Side-chain changes in a nanobody directed at EspG

The surface covered by the starting nanobody lay across helices and neighboring strands of the actinomycete ESX secretion-associated protein EspG, and mixed hydrophobic side chains with exposed arginines. Every structure and every effect on binding described here was predicted by computation, and none was measured.

Target sequence: MVASYSNYGTPFQDIPRELEAAEQRCRDRGLIRFGGKVVDELQELLSIYSRTSVEYDLRFSAKKGTELRAAVCRSGDSAVRTVVDGDRVLLDPVRPSDLIPAIVGVLPQHPPAKIRPPINVDLAEMRAAMADVRRRGVEDDRAIEEAVRARGVNVSAFRRVNQLLSGPRLGLGELGVTIWDERGKEHRGEQTIRIIDLPAGRTAVYNSGTQRMFAGADLGTFNRVLSELTKQTQRQAAWEYQY

Starting nanobody: EVQLVESGGGLVQPGGSLRLSCAASGRTDSISVMAWFRQAPGQEREFVAGINWSGSKTLYADSVRGRFTNSRDNSKNTLYLQMNSLRAEDTAVYYCAAEESFFKNIEAHEGFYDYWGQGTLVTVSS

Backbone model:
Amino acid sequence: MVASYSNYGTPFQDIPRELEAAEQRCRDRGLIRFGGKVVDELQELLSIYSRTSVEYDLRFSAKKGTELRAAVCRSGDSAVRTVVDGDRVLLDPVRPSDLIPAIVGVLPQHPPAKIRPPINVDLAEMRAAMADVRRRGVEDDRAIEEAVRARGVNVSAFRRVNQLLSGPRLGLGELGVTIWDERGKEHRGEQTIRIIDLPAGRTAVYNSGTQRMFAGADLGTFNRVLSELTKQTQRQAAWEYQY
Amino acid sequence: EVQLVESGGGLVQPGGSLRLSCAASGRTDSISVMAWFRQAPGQEREFVAGINWSGSKTLYADSVRGRFTNSRDNSKNTLYLQMNSLRAEDTAVYYCAAEESFFKNIEAHEGFYDYWGQGTLVTVSS
């Protein structure tokens, strides 16, 4: 049984509404002429959202600051990135081959954590270990490590993760994928990739099978993990399409 | 998945008390931190109180410290918020939140919480 991650909710699902609000602000400021003419480049970018087949979405909140919301959307040979930062909306054309670097590039600079190879812990065994600790009514580090060892979880991996996560949270984000099938039905990826900015570096947290993974959040990691999640979501969409 | 259902909201006079409950169901064995957030009309959602699984660590917003007590009954998978000395500014929709974390931090930012309830309204007025 795999732990479920839900999206953040409304802001990821409201990108088209955010675009409409931004357009209205431009009209209110007199940047769009009466008579229906919007700059042709802007209209082209906005039209991509009506025909999206693949979307990556990002939410990120730093300790101080407004929540950053972004999406990249692909339709055929066209793609657009939208970034919402407070009252500002930024639209950029994107190469369809560059969706992942484009959405990751929205993140504020923070070096990836030095985690090579990724650290993994088995979710079922960790849950069992925590249940053991809870039955004893204690939650100190020694009791947890004893329970972890008793369940066969790699204690060294657990200690490394615990140490990694001990610093203050400088930022938190989630990165997800959505696929639209040939009927236009929306299919959300089974998980999001959590992004945690720590003093030790930016860390990506995601599930791979029964394992919870902790990796340095560099572009290579994002490419590998998002690509696999995209393929999984496309396969699920194809299966459901036949039924 | 985890479902969270709040209850216990209502109308109360200033200086009064109210106890909110949040029942957790589903795959609750991995939930470590639970918290209360609230949202007043026209305001952003704000952190109220958080508690780890054992209850050994708690965190309170400054605005409620000393008046509100967060607690949990793990045998019932239920989170409680005892609210005393209520003020008009405590009027809000109160949300229960939970983090699936195997590691012990209580965070005040809503982005750290994986599961959310639908909320329960608390109105403090004369």

Each variant was made from the baseline, the best design up to that point. Changes were always in the binder, and the residues they touched belonged to EspG. Numbering is sequential along each chain and follows no antibody scheme.

1. V33I and N105I changed a CDR1 valine with no lasting contact and a CDR3 asparagine hydrogen-bonded to the backbone of target L165. The pair was predicted to be neutral and was not retained. I33 remained unengaged, I105 rested against L165, and binder K104 reached target I144. Hydrophobic contact may have offset the lost hydrogen bond.

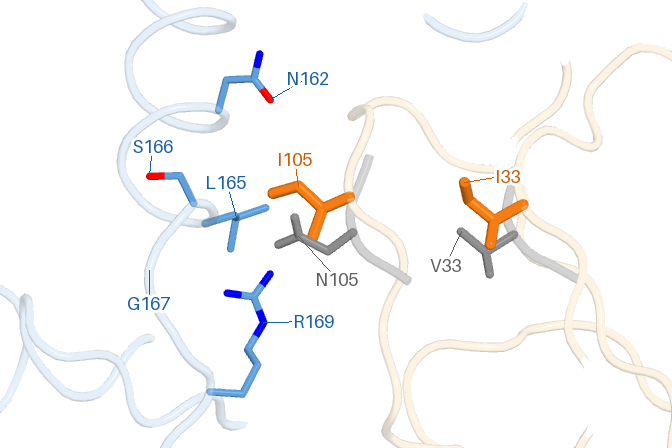
N105I and V33I with target N162, L165 and R169, showing old side chains in gray, new ones in orange and target residues in blue. Each close-up shows one of several predicted models, with close polar atoms joined by dashes; a bond that most other predictions lack is treated as absent in the text.

2. F103Y, N105Q and H109F were combined in CDR3. F103 had lain against target F158, V161, N162 and L165, N105 had bonded to the L165 backbone, and H109 had grazed S61. Computed binding rose sharply, and this variant became the baseline. In a shifted pose, Y103 met target V161, L165 and F214, while Q105 had no stable partner and F109 only brushed V2. Binder F112 gained target G173 and R194, although E107 lost its salt bridge to R169. The benefit may have come from reseating the whole loop.

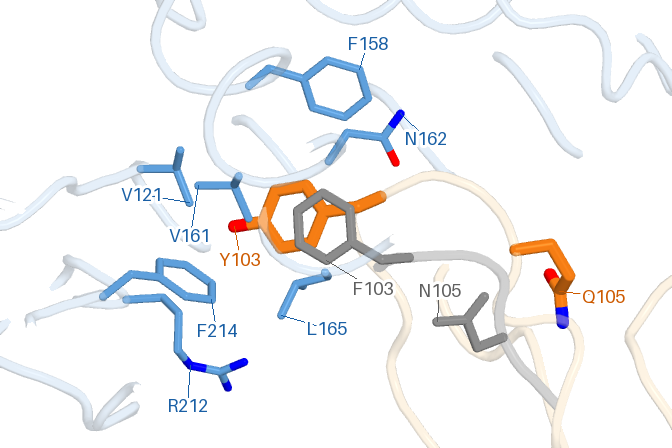
F103Y and N105Q with target V161, L165 and F214.

3. W53Y in CDR2 accompanied E107I and E110D in CDR3. W53 had contacted target R134 and G137, E110 had contacted V2, and E107 had lacked a regular partner. The variant was a poorer predicted binder. Y53 kept only R134, I107 stayed free, and D110 skimmed R169. The binder moved, and its S30 and E100 no longer pressed against target R127, which may explain the decline.

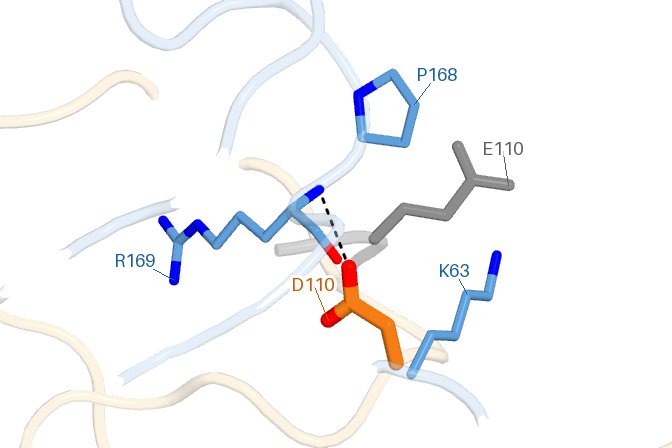
E110D with target K63, P168 and R169, the old binder superposed on the new pose.

4. I31W and E110I replaced a CDR1 residue grazing target R134 and the glutamate beside target V2. Computed binding went down. W31 still only grazed R134, while I110 touched A3 and made a backbone hydrogen bond to R169. These contacts did not account for the loss.

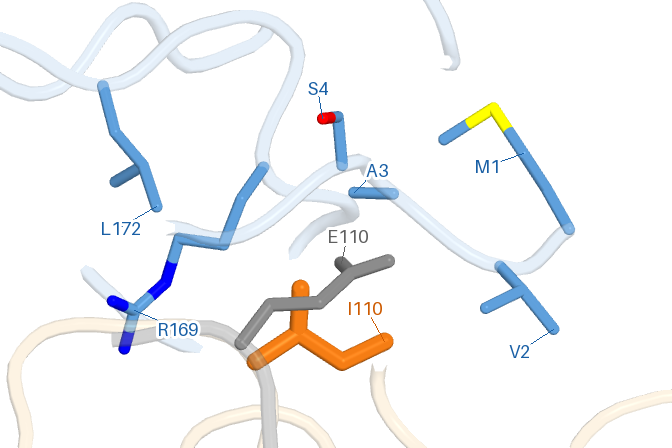
E110I with target V2, A3 and R169.

5. F112M and D114T lay late in CDR3. F112 had sat among target Y5, L172, G173, R194 and I196, and D114 had formed a salt bridge with R194. Together they were predicted to be deleterious. In an altered pose, M112 retained L172 and I196, and T114 hydrogen-bonded to R194. New salt bridges from binder E99 and E107 to target R194 and R169 apparently could not make up for the ring and the original ion pair.

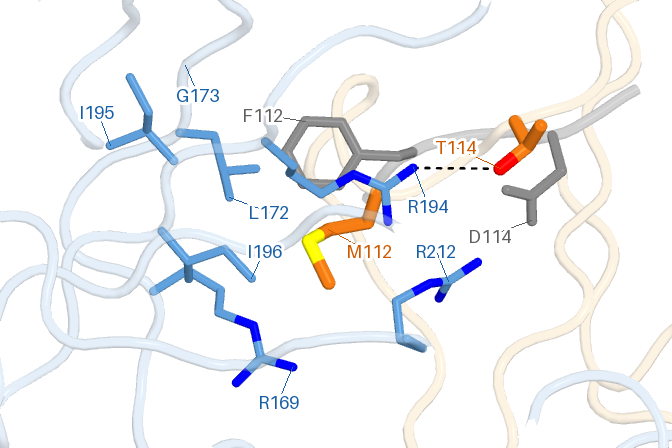
F112M and D114T with target L172, R194 and I196.

6. S56F and Y103W enlarged a CDR2 serine that had brushed target E139 and the tyrosine set against target V161, L165 and F214. By the model, this variant was much less likely to bind, and no reliable arrangement of the complex emerged. The indole may have been too large for its site, although the phenylalanine could also have been responsible.

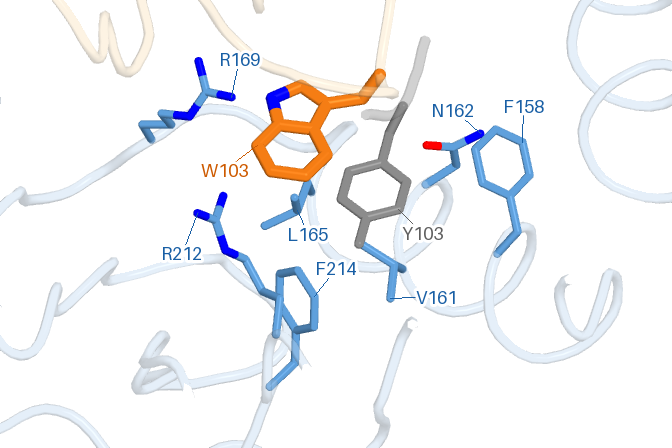
Y103W with target V161, L165 and F214.

7. K104I and D114N each removed a CDR3 charge. K104 had made a salt bridge to target D141 and a backbone hydrogen bond to N162, and D114 had paired with R194. Computed binding fell steeply. The binder repositioned, with I104 against target M130 and N114 in faint contact with Y8 and R194. Losing both ion pairs was a plausible cause, even though others formed elsewhere.

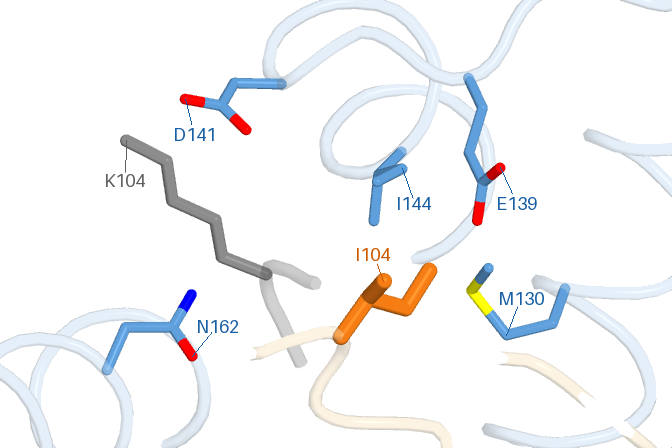
K104I with target M130, D141 and N162.

8. Y103A, Y113N and Y115R replaced three CDR3 tyrosines. Y103 had engaged target V161, L165 and F214, whereas Y113 and Y115 had lightly touched Y8 and R127, respectively. The combination was predicted to be strongly deleterious, and the binder could not be placed with confidence. Alanine probably left the hydrophobic patch uncovered, and the new arginine may have been repelled by target R127.

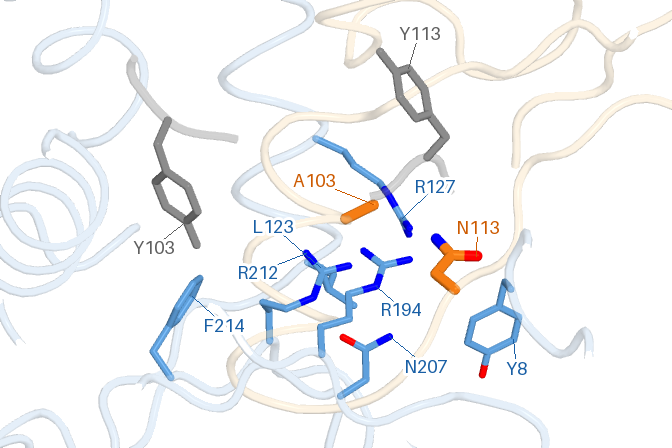
Y103A and Y113N, superposed on the baseline pose, with target Y8, R194 and F214.

9. I31Y, L59F and D114T spanned all three CDRs. I31 and L59 had made glancing contact with target R134 and V2, respectively, and D114 had paired with R194. The result was a far poorer predicted binder. After a shift in pose, Y31 lay on target R127 and M130, F59 had no consistent partner, and T114 hydrogen-bonded to R194. Binder D29 and S30 lost their packing, suggesting that a disturbed CDR1 added to the cost of the missing charge.

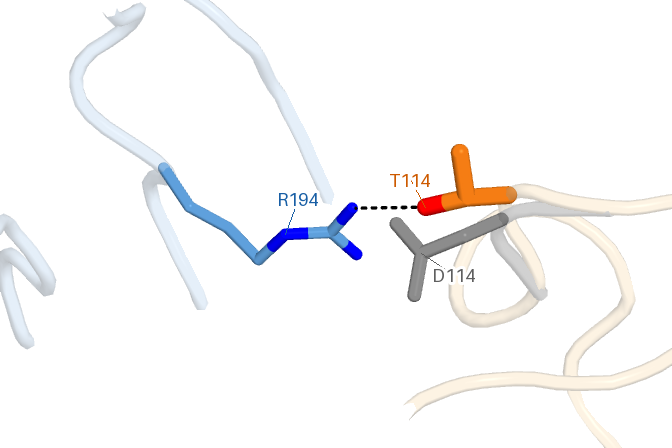
D114T with target R194, the old binder superposed on the new pose.

10. E100Q and Y113E moved a negative charge along CDR3. E100 had formed a salt bridge with target R127, and Y113 had grazed Y8. Binding became much less likely, by the model, and the pose was uncertain. Glutamine cannot balance an arginine's charge, which may have mattered, but its effect was not separated from that of Y113E.

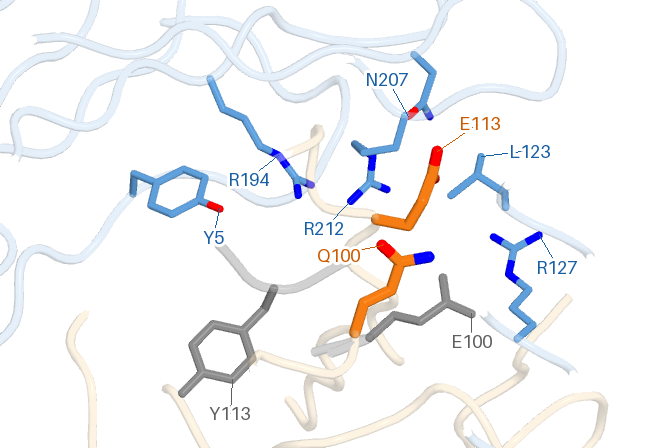
E100Q and Y113E, superposed on the baseline pose, with target R127 and R194.

11. W53Y was paired with S101F in CDR3. W53 had rested on target R134 and G137, and S101 had scarcely reached M130. This was a much better predicted binder and became the baseline. Y53 contacted R134 and E139, and F101 spread over M126, R127 and M130. As the pose adjusted, binder F102 gained target R212, and Y103 left V161 and F214 to hydrogen-bond with R194. Covering the methionines with a ring was a likely source of the gain, though neither change was tested alone.

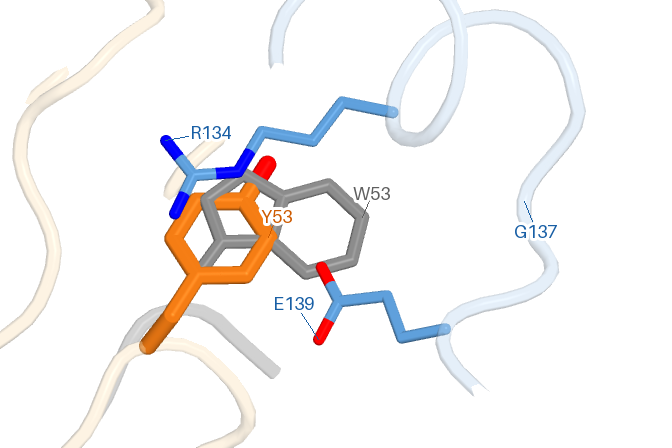
W53Y with target R134, G137 and E139.

12. I31W, F101Y and F102I were made together. I31 had formed a backbone hydrogen bond to target R134, F101 had covered M126, R127 and M130, and F102 had nestled among V121, L123, M126, R212 and F214. Computed binding declined. W31 kept the backbone bond, Y101 exchanged R127 for I144 and F158, and I102 touched only F214. Isoleucine probably filled that hydrophobic site less well than the ring had.

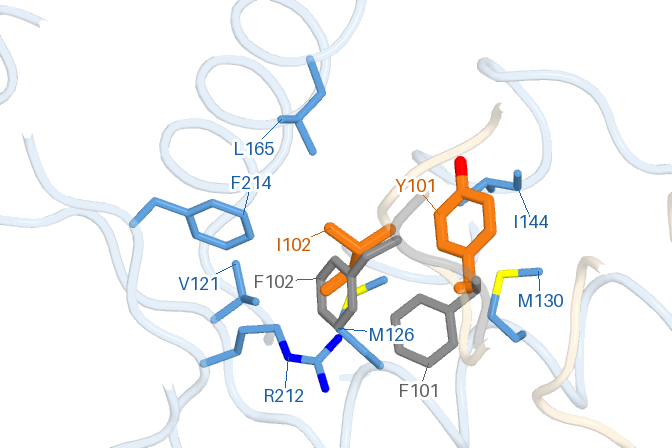
F102I and F101Y with target M126, M130 and F214.

13. Y53R and F112R substituted arginine for rings that had contacted target R134 and E139, and target L172, R194 and I196, respectively. The changes were predicted to be highly deleterious and gave no dependable pose. Each put a positive charge near a target arginine, so repulsion may have compounded the loss of aromatic packing.

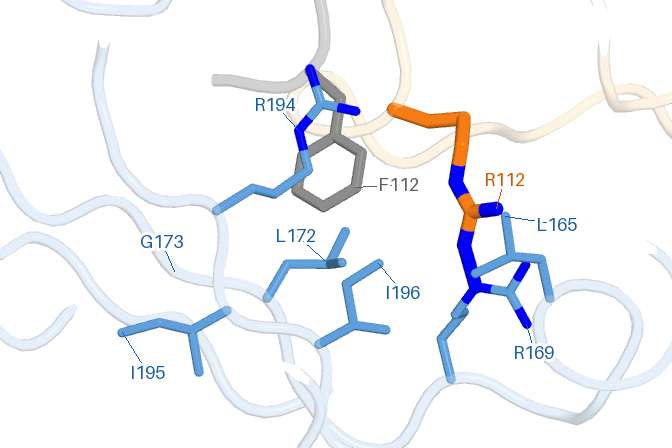
F112R with target L172, R194 and I196.

14. D29W in CDR1 was combined with F112R. D29 had touched target A131 and made a backbone hydrogen bond to R134, while F112 had covered L172, R194 and I196. Computed binding dropped markedly, and the complex was poorly defined. The recurrence cast suspicion on F112R, although exchanging an acid for a bulky ring near target R134 could also have contributed.

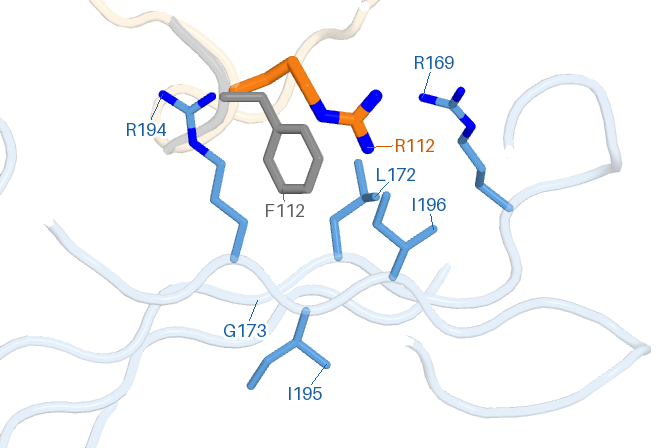
F112R, superposed on the baseline pose, with target R169, L172 and R194.

15. Y53E, F102Y and Y113T altered CDR2 and CDR3. Y53 had lain against target R134 and E139, F102 had occupied the site around L123 and F214, and Y113 had brushed R194. The model rated this variant far less likely to bind. In a different pose, E53 kept only R134, T113 still brushed R194, and Y102 moved to M130, I144 and F158. Binder F101 lost target R127 and M130. A hydroxyl at position 102 may have suited the hydrophobic site poorly and displaced both rings.

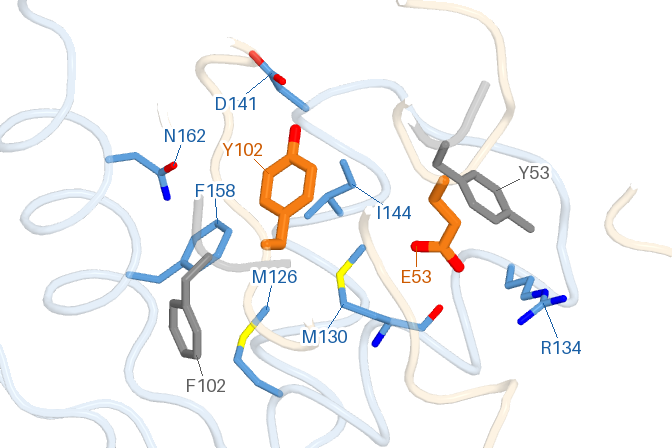
F102Y and Y53E with target M130, R134, I144 and F158.

16. S32W and F112Y changed a CDR1 serine grazing target R134 and the phenylalanine on target L172, R194 and I196. The variant was a much poorer predicted binder. W32 reached M130, V133, R134 and E139, but the pose changed and Y112 only skimmed R169, L172 and R194. Binder F101 lost target M130, and F102 lost L123. The tryptophan may have competed with F101 for space, or the hydroxyl may have unseated the ring at 112.

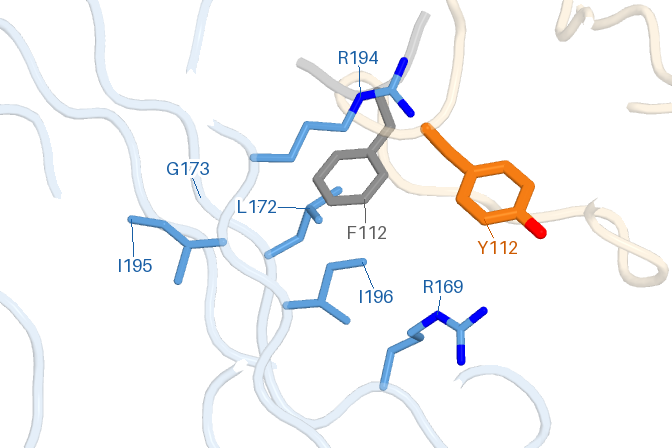
F112Y with target L172, R194 and I196.

The best design was variant 11, which carried W53Y, S101F, F103Y, N105Q and H109F. It was a far better predicted binder than the starting nanobody, and its interface was modelled with confidence.

Final nanobody: EVQLVESGGGLVQPGGSLRLSCAASGRTDSISVMAWFRQAPGQEREFVAGINYSGSKTLYADSVRGRFTNSRDNSKNTLYLQMNSLRAEDTAVYYCAAEEFFYKQIEAFEGFYDYWGQGTLVTVSS

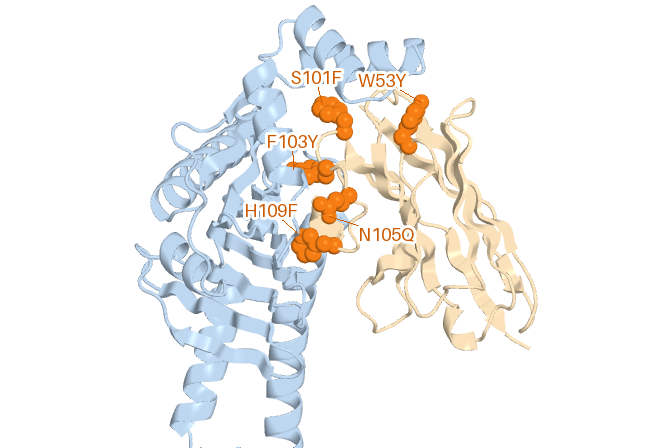
The final complex, with EspG in pale blue, the binder in pale orange and side chains that differ from the start as orange spheres.

The predictions favored an aromatic CDR3 with acidic residues facing the target's arginines, although changes were always tested in combination. On the helical side, binder F101 covered target M126 and M130, F102 filled the site between V121, L123 and F214, and Y53 of CDR2 lay on R134 and E139. On the strands, binder F112 covered target L172, R194 and I196, Y103 offered R194 both a ring and a hydrogen bond, and F109 settled against R59, S61 and L172. Binder Q105 hydrogen-bonded to the target backbone at L165 and G167. Binder E100, E107, E110 and D114 paired with target R127, R169, R59 and R194, respectively.

The predictions disfavored variants that neutralized binder position 100 or 114, introduced arginine near the target's arginines, put bulky rings at CDR1 position 29, 31 or 32, or replaced the tyrosine at 103 or 113. They favored phenylalanine at 101, 102 and 112, where even variants carrying tyrosine had lower computed binding.